I'm working through a 92-residue helical minibinder set against azurin, the small copper protein that bacteria use to shuttle electrons.

Target sequence (azurin): MPLHRPLSAALGCLATAQVAAATCDFSVEVNDSMSFPIAEMVAGAHCETITVALEHSGQLPKETMGHNWTLARAADLQAIAIEGMGAGIENDYIKPDDPRVIAHTRIIGSGESDRISFSPAGLSTDEDYRFFCSFPGHWAVMTGRFVLQ

Starting binder: QKIEEMTIEELMKIAERVAEKNKKALAKIVRRETGSDEIVREFEEEYEETYELFKEAVKNIGDDKKGFARYMKGFKIEGEQAMVRALKKANQ

Co-folded model of the target and the binder:
Amino acid sequence: MPLHRPLSAALGCLATAQVAAATCDFSVEVNDSMSFPIAEMVAGAHCETITVALEHSGQLPKETMGHNWTLARAADLQAIAIEGMGAGIENDYIKPDDPRVIAHTRIIGSGESDRISFSPAGLSTDEDYRFFCSFPGHWAVMTGRFVLQ
Amino acid sequence: QKIEEMTIEELMKIAERVAEKNKKALAKIVRRETGSDEIVREFEEEYEETYELFKEAVKNIGDDKKGFARYMKGFKIEGEQAMVRALKKANQ
Repeated sequence: MPLHRPLSAALGCLATAQVAAATCDFSVEVNDSMSFPIAEMVAGAHCETITVALEHSGQLPKETMGHNWTLARAADLQAIAIEGMGAGIENDYIKPDDPRVIAHTRIIGSGESDRISFSPAGLSTDEDYRFFCSFPGHWAVMTGRFVLQ
Repeated sequence: QKIEEMTIEELMKIAERVAEKNKKALAKIVRRETGSDEIVREFEEEYEETYELFKEAVKNIGDDKKGFARYMKGFKIEGEQAMVRALKKANQ
């Protein structure tokens, strides 16, 4: 019988898993690459608010390599993005008051940043959410999973 | 000819001609810069698929001719960014 405390190892594993379960605040850096630095964001259903801070560290202006962070159901992503083309950059390439958009930052360019906060209260742990950049031509490759736990 | 003076049918015919001309021009650049028939075919397929989505979305704007102009500008940017993606793919 080992003198080690196997229960302590099991508790350590459970505690580690619980500590990794949820984040309420995210920092996302974008640049002149047509990509996000992370493919998945895991947010806590317990969070009073969720905050996303977006920074653009590239050199190109927002008219040519602009990015935002937009959250929606996976099923709505394509329609939001395509209809957003008609909204123009002045509306962040998002149809004004689009009810399918859960949250979004502004389109930002080189040296700019933007921060948004939203409540997870109306969201489900069972839904397939995606974050994406709504800039025309970016939404198909600048996307990732948003998981509420 | 001003967009406000055209019917939606006339506008869609122009959109199709413009989209086809732009696809060919961008595909030429992609072929020149990548030397890859595969990358060119992928670019053209993505462009054509996005054009079909554009057509469906435009059906919902009715007679909003200023909205149509905004869609055309957005679709042009979409195509240019698709070319940027294709060029980056060749460097991988």

Every structure and every verdict here comes from computation: they report how a prediction model sees the interface, and nothing was measured at the bench.

In the starting model, the binder's third helix did most of the work. Its Arg70 and Tyr71 sat by the target's Glu83 and Gly86, and Arg70 also hydrogen-bonded to the backbone of Gly86. Further along, Ile77, Glu78 and Gln81 lay against the target's Phe135-Pro136-Gly137-His138 loop, with Val84 and Arg85 reaching the target's Met34. The second helix added Leu53, which rested on the target's Gln78 and Ile82. Each trial below was made on the baseline, meaning the best design up to that point.

Trial 1: Phe75→Leu

With Phe75→Leu in place, the binder was predicted to bind the target worse, so the baseline stayed as it was. Phe75, on helix 3, had only a marginal contact with the target's Met85, and the leucine variant gave no reliable docked arrangement. The lost contact is too small to explain the result; a role for the aromatic ring within the binder itself is possible but not shown.

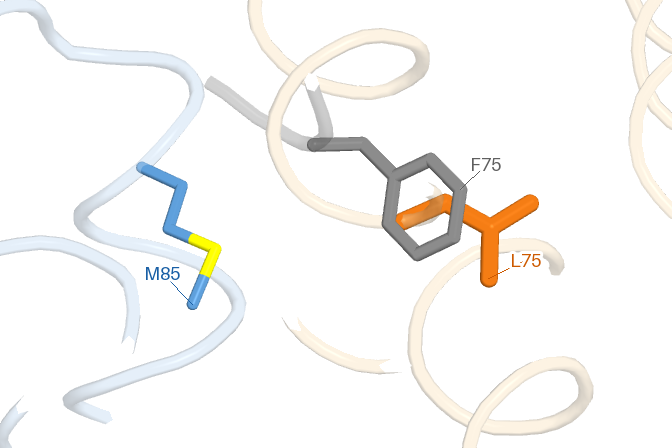
Close-up of Phe75→Leu, with the old side chain in gray, the new one in orange and the target's Met85 in blue. Throughout, dashed lines are the polar contacts of just the one model drawn; a bond that most other predictions lack is treated as absent in the text.

Trial 2: Glu78→Ala

Glu78→Ala was evaluated for its effect on binding to the target, and the predicted call was favorable; it became the new baseline. Glu78 had touched the target's Met85 and Pro136 and hydrogen-bonded to Trp139 and to the backbone of Gly137. Ala78 kept only Pro136. Nearby, the binder's Leu53 gained Trp139 and Tyr71 gained a hydrogen bond to the backbone of Glu83, while Gln81 lost Gly137. Perhaps a small, uncharged side chain suits this partly greasy patch better than a buried charge, even at the price of two hydrogen bonds.

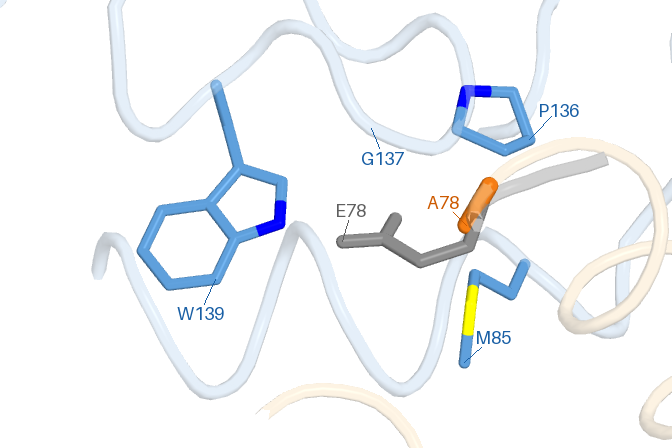
Close-up of Glu78→Ala, with the target's Met85, Pro136, Gly137 and Trp139.

Trial 3: Gln81→Met

Gln81→Met against the target was a large predicted regression from the baseline, and it was dropped. Gln81 had nestled among the target's Met34, Phe135 and His138, hydrogen-bonding to His138 and to the backbone of Thr64. With methionine, the model could no longer settle on a binding arrangement. Methionine is similar in length but can't replace the amide's hydrogen bonds, which probably matters here.

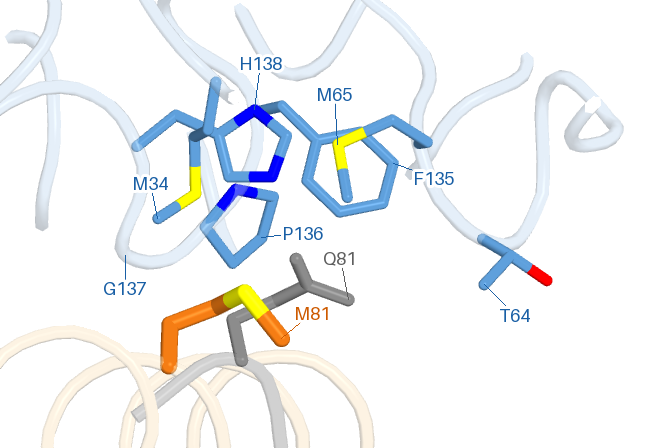
Close-up of Gln81→Met, with the target's Met34, Thr64, Met65, Phe135, Pro136, Gly137 and His138.

Trial 4: Tyr71→Leu

When Tyr71→Leu was introduced into the baseline, predicted binding to the target was greatly weakened, and the tyrosine stayed. Tyr71 had lain against the target's Glu83 and Gly86 and hydrogen-bonded to the backbone of Glu83. The leucine version had no dependable pose. Leucine lacks both the hydroxyl and the aromatic ring, so either loss could be responsible.

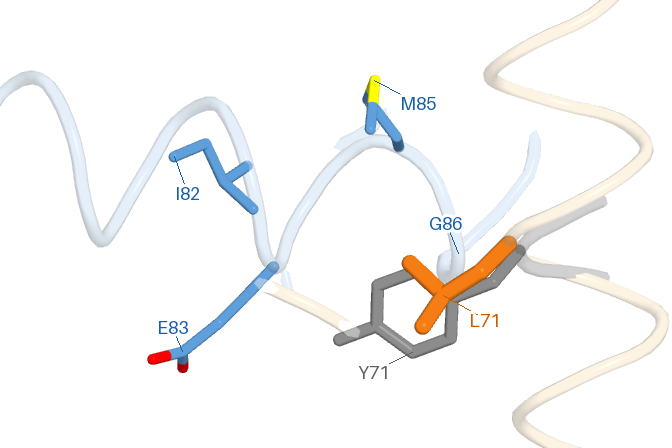
Close-up of Tyr71→Leu, with the target's Ile82, Glu83, Met85 and Gly86.

Trial 5: Leu53→Phe

With Leu53→Phe in place, the binder was predicted to bind the target far better, and this design became the baseline. Leu53, on helix 2, had touched the target's Gln78, Ile82 and Trp139. Phe53 held on to Ile82 and Trp139 but not Gln78, while the binder's Ala57 picked up a contact with Ile82. A larger aromatic surface is a good match for a tryptophan and an isoleucine, which may account for the gain.

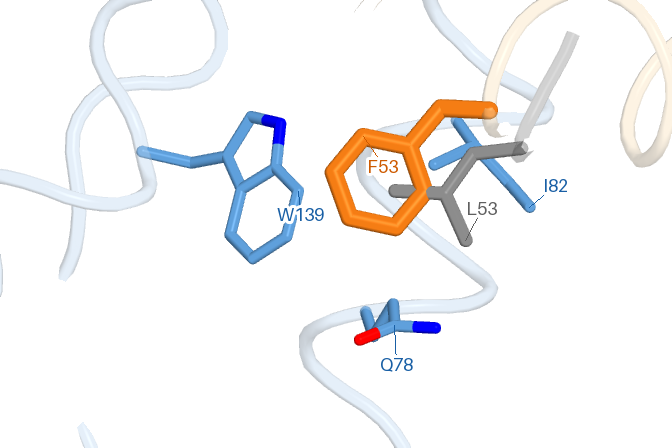
Close-up of Leu53→Phe, with the target's Gln78, Ile82 and Trp139.

Trial 6: Gln81→Asp

Gln81→Asp was evaluated on the updated baseline, and the predicted call was strongly unfavorable; glutamine was kept. Its contacts with the target's Met34, Thr64, Phe135 and His138 all vanished. The binder moved to a different pose, where Asp81 made only slight contact with Met85. Aspartate is polar, but it is shorter than glutamine and carries a negative charge, so it is probably a poor stand-in.

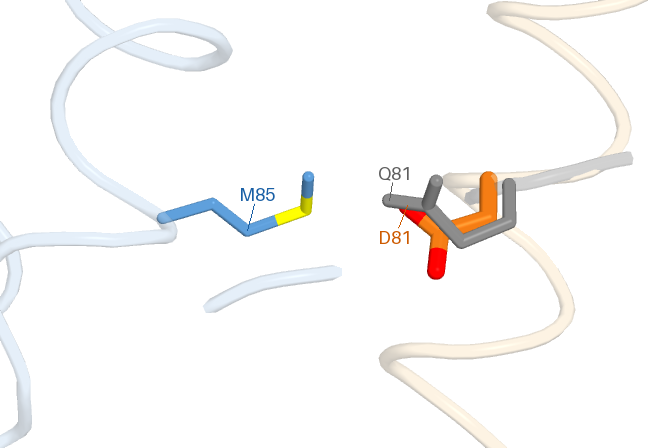
Close-up of Gln81→Asp, with the old binder laid onto the new pose and the target's Met85 shown.

Trial 7: Gln81→Met, on the newer baseline

This was the same substitution as in trial 3, now with Phe53 in the background. Gln81→Met against the target was again a large predicted regression from the baseline, and it was not kept. The hydrogen bonds to His138 and to the backbone of Thr64 were again at stake, and again no trustworthy pose emerged. The improved contact at position 53 evidently didn't compensate in the model.

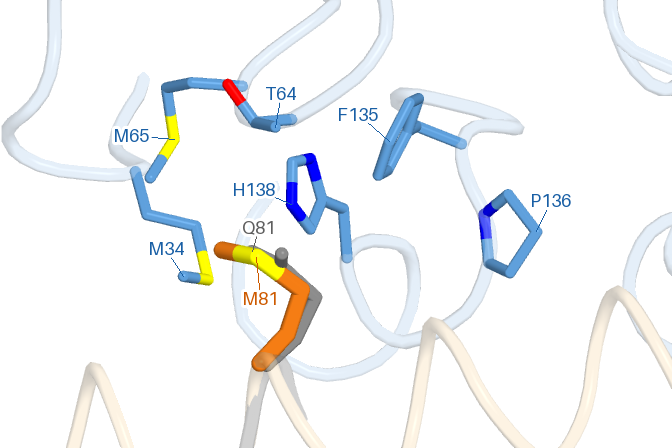
Close-up of Gln81→Met, with the variant laid onto the earlier design's pose and the target's Met34, Thr64, Met65, Phe135, Pro136 and His138 shown.

Trial 8: Phe54→His

When Phe54→His was introduced into the baseline, predicted binding to the target was greatly weakened, so Phe54 remained. This helix 2 residue, next door to Phe53, only grazed the target's Met85, yet the histidine variant lost any well-defined pose. The direct contact doesn't explain so large a drop. Histidine is more polar than phenylalanine, which could matter if the ring helps hold the binder together, but the contacts can't confirm that.

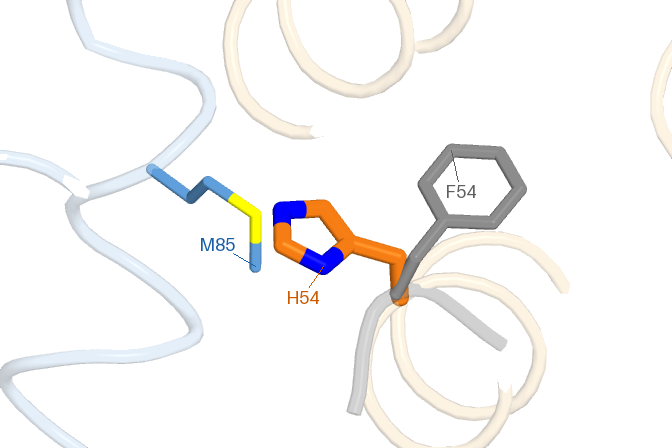
Close-up of Phe54→His, with the variant laid onto the earlier design's pose and the target's Met85 shown.

Trial 9: Gly74→Ser

With Gly74→Ser in place, the binder was predicted to bind the target much worse, and the glycine was retained. Gly74 sits on helix 3 with faint contacts to the target's Met85 and Pro136. In the variant, the binder shifted to another pose and Ser74 had no lasting contact with the target. Serine is small, but it is still bulkier than glycine, so space may be tight here.

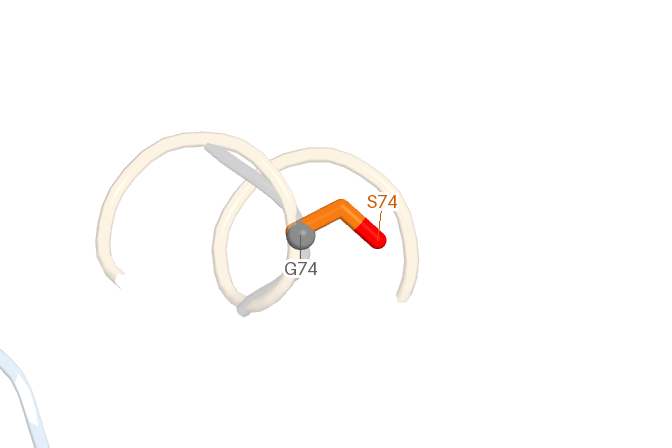
Close-up of Gly74→Ser, with the old binder laid onto the new pose and no target residue close enough to be drawn.

Trial 10: Ile77→Phe

Ile77→Phe was evaluated for its effect on binding to the target, and the predicted call was strongly unfavorable; isoleucine stayed. Ile77 had rested on the target's Phe135 and Pro136. The phenylalanine variant gave no pose worth relying on. Both side chains are hydrophobic, so size or shape is the likelier problem.

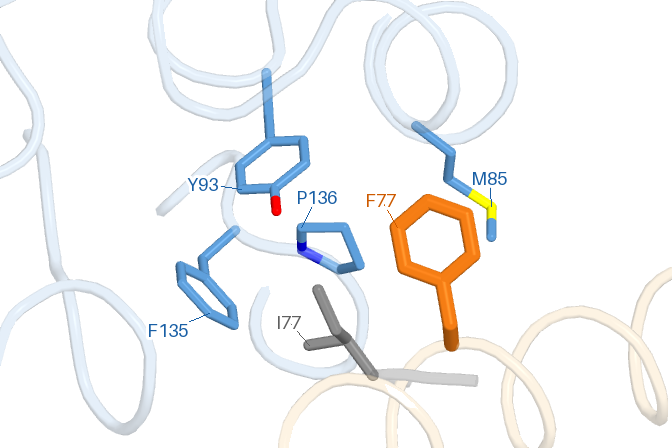
Close-up of Ile77→Phe, with the target's Met85, Tyr93, Phe135 and Pro136.

Trial 11: Phe53→Glu

Phe53→Glu against the target was a predicted regression from the baseline, and it was not carried forward. Phe53 had covered the target's Ile82 and Trp139; Glu53 kept Ile82 but lost Trp139. A charged side chain is likely a weaker partner for these hydrophobic neighbors than an aromatic ring.

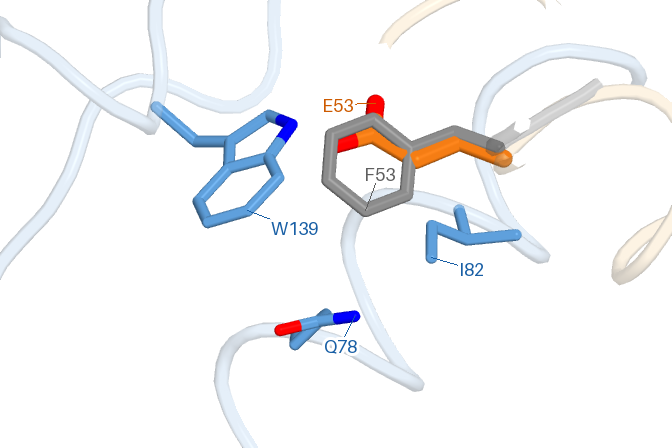
Close-up of Phe53→Glu, with the target's Gln78, Ile82 and Trp139.

Trial 12: Lys88→Gln

When Lys88→Gln was introduced into the baseline, predicted binding to the target was improved, and the substitution was carried forward. Lys88, near the end of helix 3, had hydrogen-bonded through its side chain to the backbone of the target's Asp32. Gln88 made the same bond. With that contact unchanged, the interface offers no clear reason for the gain.

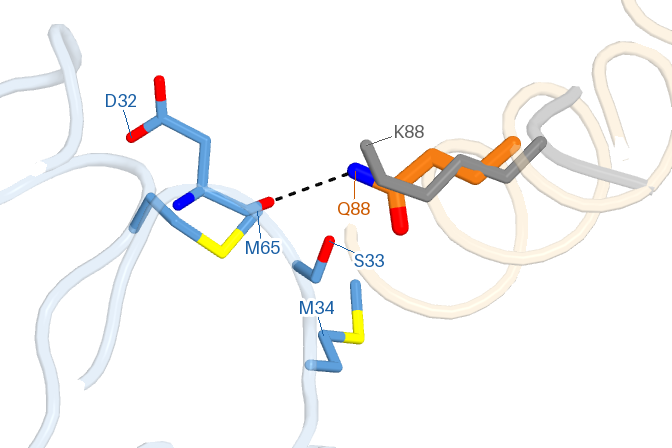
Close-up of Lys88→Gln, with the target's Asp32, Ser33, Met34 and Met65.

Trial 13: Glu56→Pro

With Glu56→Pro in place, the binder was predicted to bind the target much worse, and the baseline was unchanged. Glu56, on helix 2, had only light contact with the target's Gln78 and Ile82. Pro56 had no stable contact, and the binder's Tyr71 lost its hold on Met85. Proline tends to disrupt helices, so damage to the binder's own fold is a reasonable suspicion.

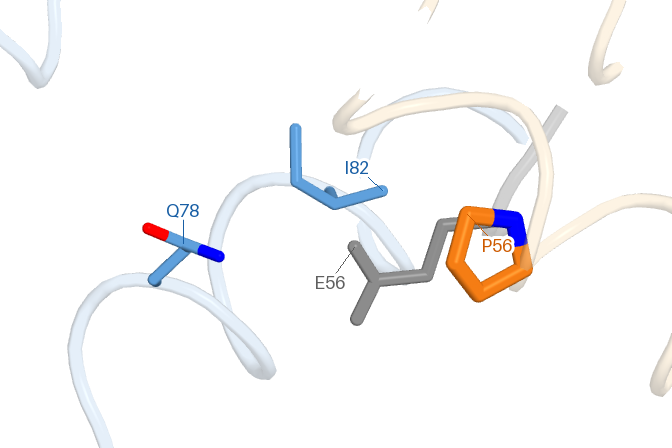
Close-up of Glu56→Pro, with the target's Gln78 and Ile82.

Trial 14: Ile39→Leu

Ile39→Leu was evaluated for its effect on binding to the target, and the predicted call was neutral, so the baseline kept its isoleucine. Residue 39, on helix 2, had no steady contact with the target before or after. Swapping one hydrophobic side chain for another of equal size, away from the interface, would be expected to change little.

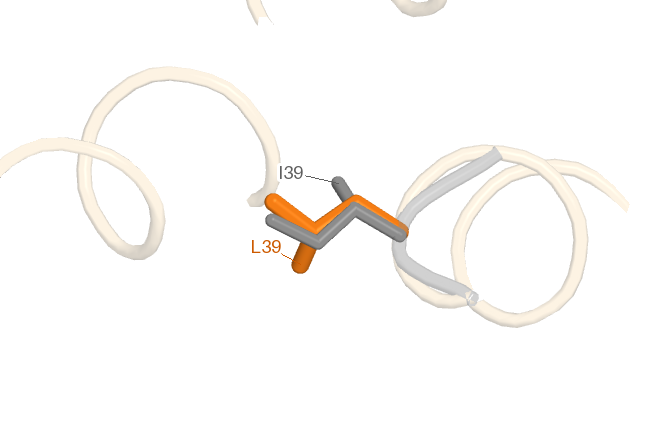
Close-up of Ile39→Leu, with no target residue close enough to be drawn.

Trial 15: Arg85→Asp

Arg85→Asp against the target was a large predicted regression from the baseline, and arginine was kept. Arg85, on helix 3, had lain along the target's Met34 and Val141. Asp85 held neither, and the binder took up a different pose. Aspartate is much shorter and reverses the charge; either change could be to blame.

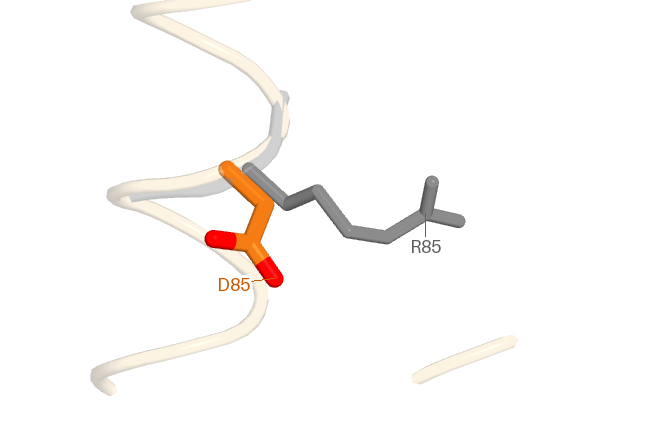
Close-up of Arg85→Asp, with the old binder laid onto the new pose and no target residue close enough to be drawn.

Trial 16: Asn91→Arg

When Asn91→Arg was introduced into the baseline, predicted binding to the target was left essentially unchanged, and asparagine stayed. Position 91 is almost at the end of helix 3, and neither side chain had a steady contact with the target. The added positive charge apparently found no partner.

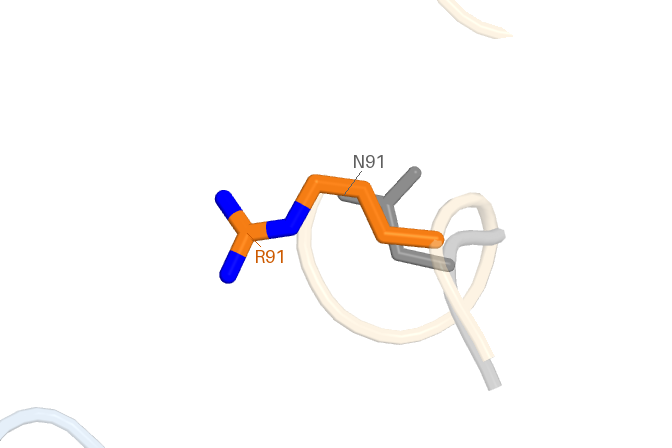
Close-up of Asn91→Arg, with no target residue close enough to be drawn.

Trial 17: Gln81→Arg

With Gln81→Arg in place, the binder was predicted to bind the target much worse, so glutamine held its position. The contacts with Met34, Thr64, Phe135 and His138 were lost, and the binder shifted to a pose in which Arg81 lay against the target's Met85. Arginine can form hydrogen bonds, but it is longer and positively charged, which probably suits this pocket poorly.

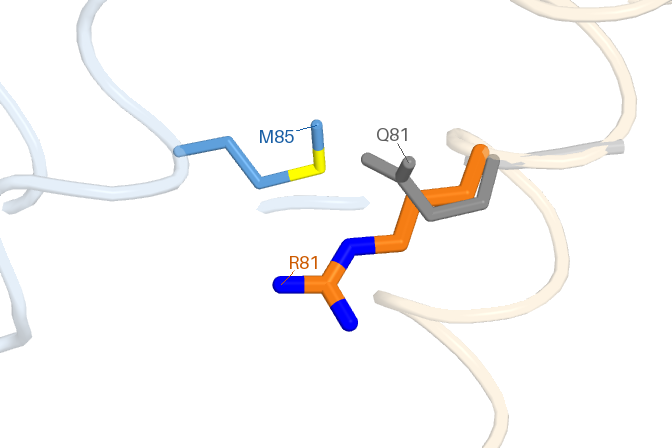
Close-up of Gln81→Arg, with the old binder laid onto the new pose and the target's Met85 shown.

Trial 18: Gly74→Leu

Gly74→Leu was evaluated for its effect on binding to the target, and the predicted call was strongly unfavorable; the glycine stayed. Gly74 had only brushed the target's Met85 and Pro136, and with leucine there was no convincing pose at all. As with serine at this position, added bulk is the likely trouble.

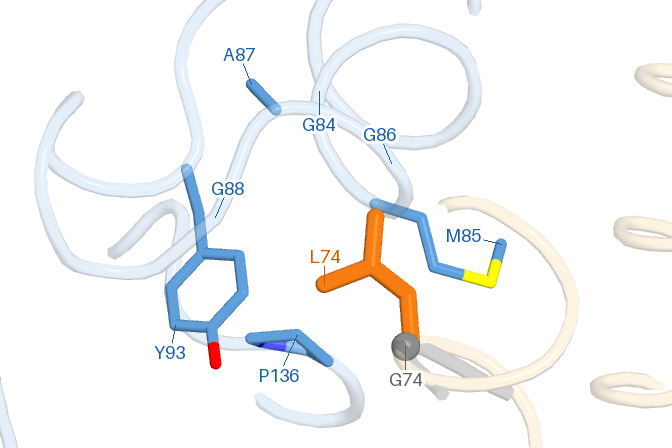
Close-up of Gly74→Leu, with the variant laid onto the earlier design's pose and the target's Gly84, Met85, Gly86, Ala87, Gly88, Tyr93 and Pro136 shown.

Where it ended up

The best design overall was the baseline left by trial 12, which carries Leu53→Phe, Glu78→Ala and Lys88→Gln. It was predicted to bind far better than the starting design, with a confidently modelled interface.

Final binder: QKIEEMTIEELMKIAERVAEKNKKALAKIVRRETGSDEIVREFEEEYEETYEFFKEAVKNIGDDKKGFARYMKGFKIAGEQAMVRALQKANQ

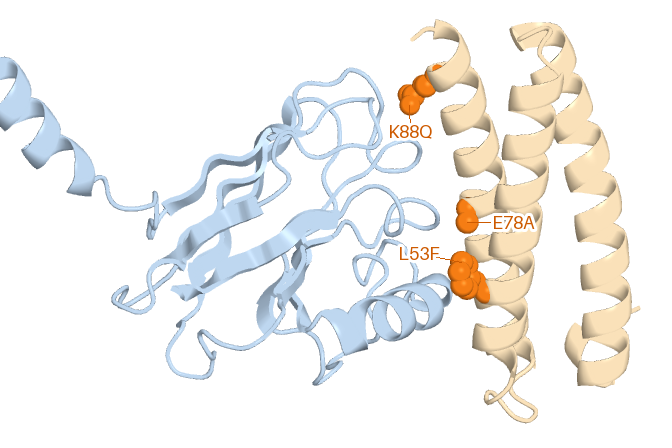
The whole final complex, with the target in pale blue, the binder in pale orange and the side chains that differ from the start as orange spheres.

What this target wants from a binder

The predictions favor a helix 3 that keeps glutamine at 81. Methionine, aspartate and arginine all failed there, which points to a neutral side chain of that length that can hydrogen-bond to the target's His138 and the Thr64 backbone. They also favor tyrosine at 71, beside Glu83 and Gly86, and isoleucine at 77, against Phe135 and Pro136, though each was tested against only one alternative. Arg85 looks worth keeping beside Met34 and Val141; a short, negatively charged replacement did badly.

On helix 2, position 53 favors a large aromatic side chain facing Ile82 and Trp139: phenylalanine was predicted to beat both leucine and glutamate. At position 78, by Pro136, small and uncharged alanine was preferred to glutamate. Glutamine at 88 was preferred to lysine, for reasons the contacts don't reveal.

What to avoid: any side chain at Gly74, since both serine and leucine were costly, and proline at 56 in helix 2. Phe54 and Phe75 also look best left alone, even though they hardly meet the target. Positions 39 and 91 tolerated the one change tried at each, so they offer little leverage but some freedom.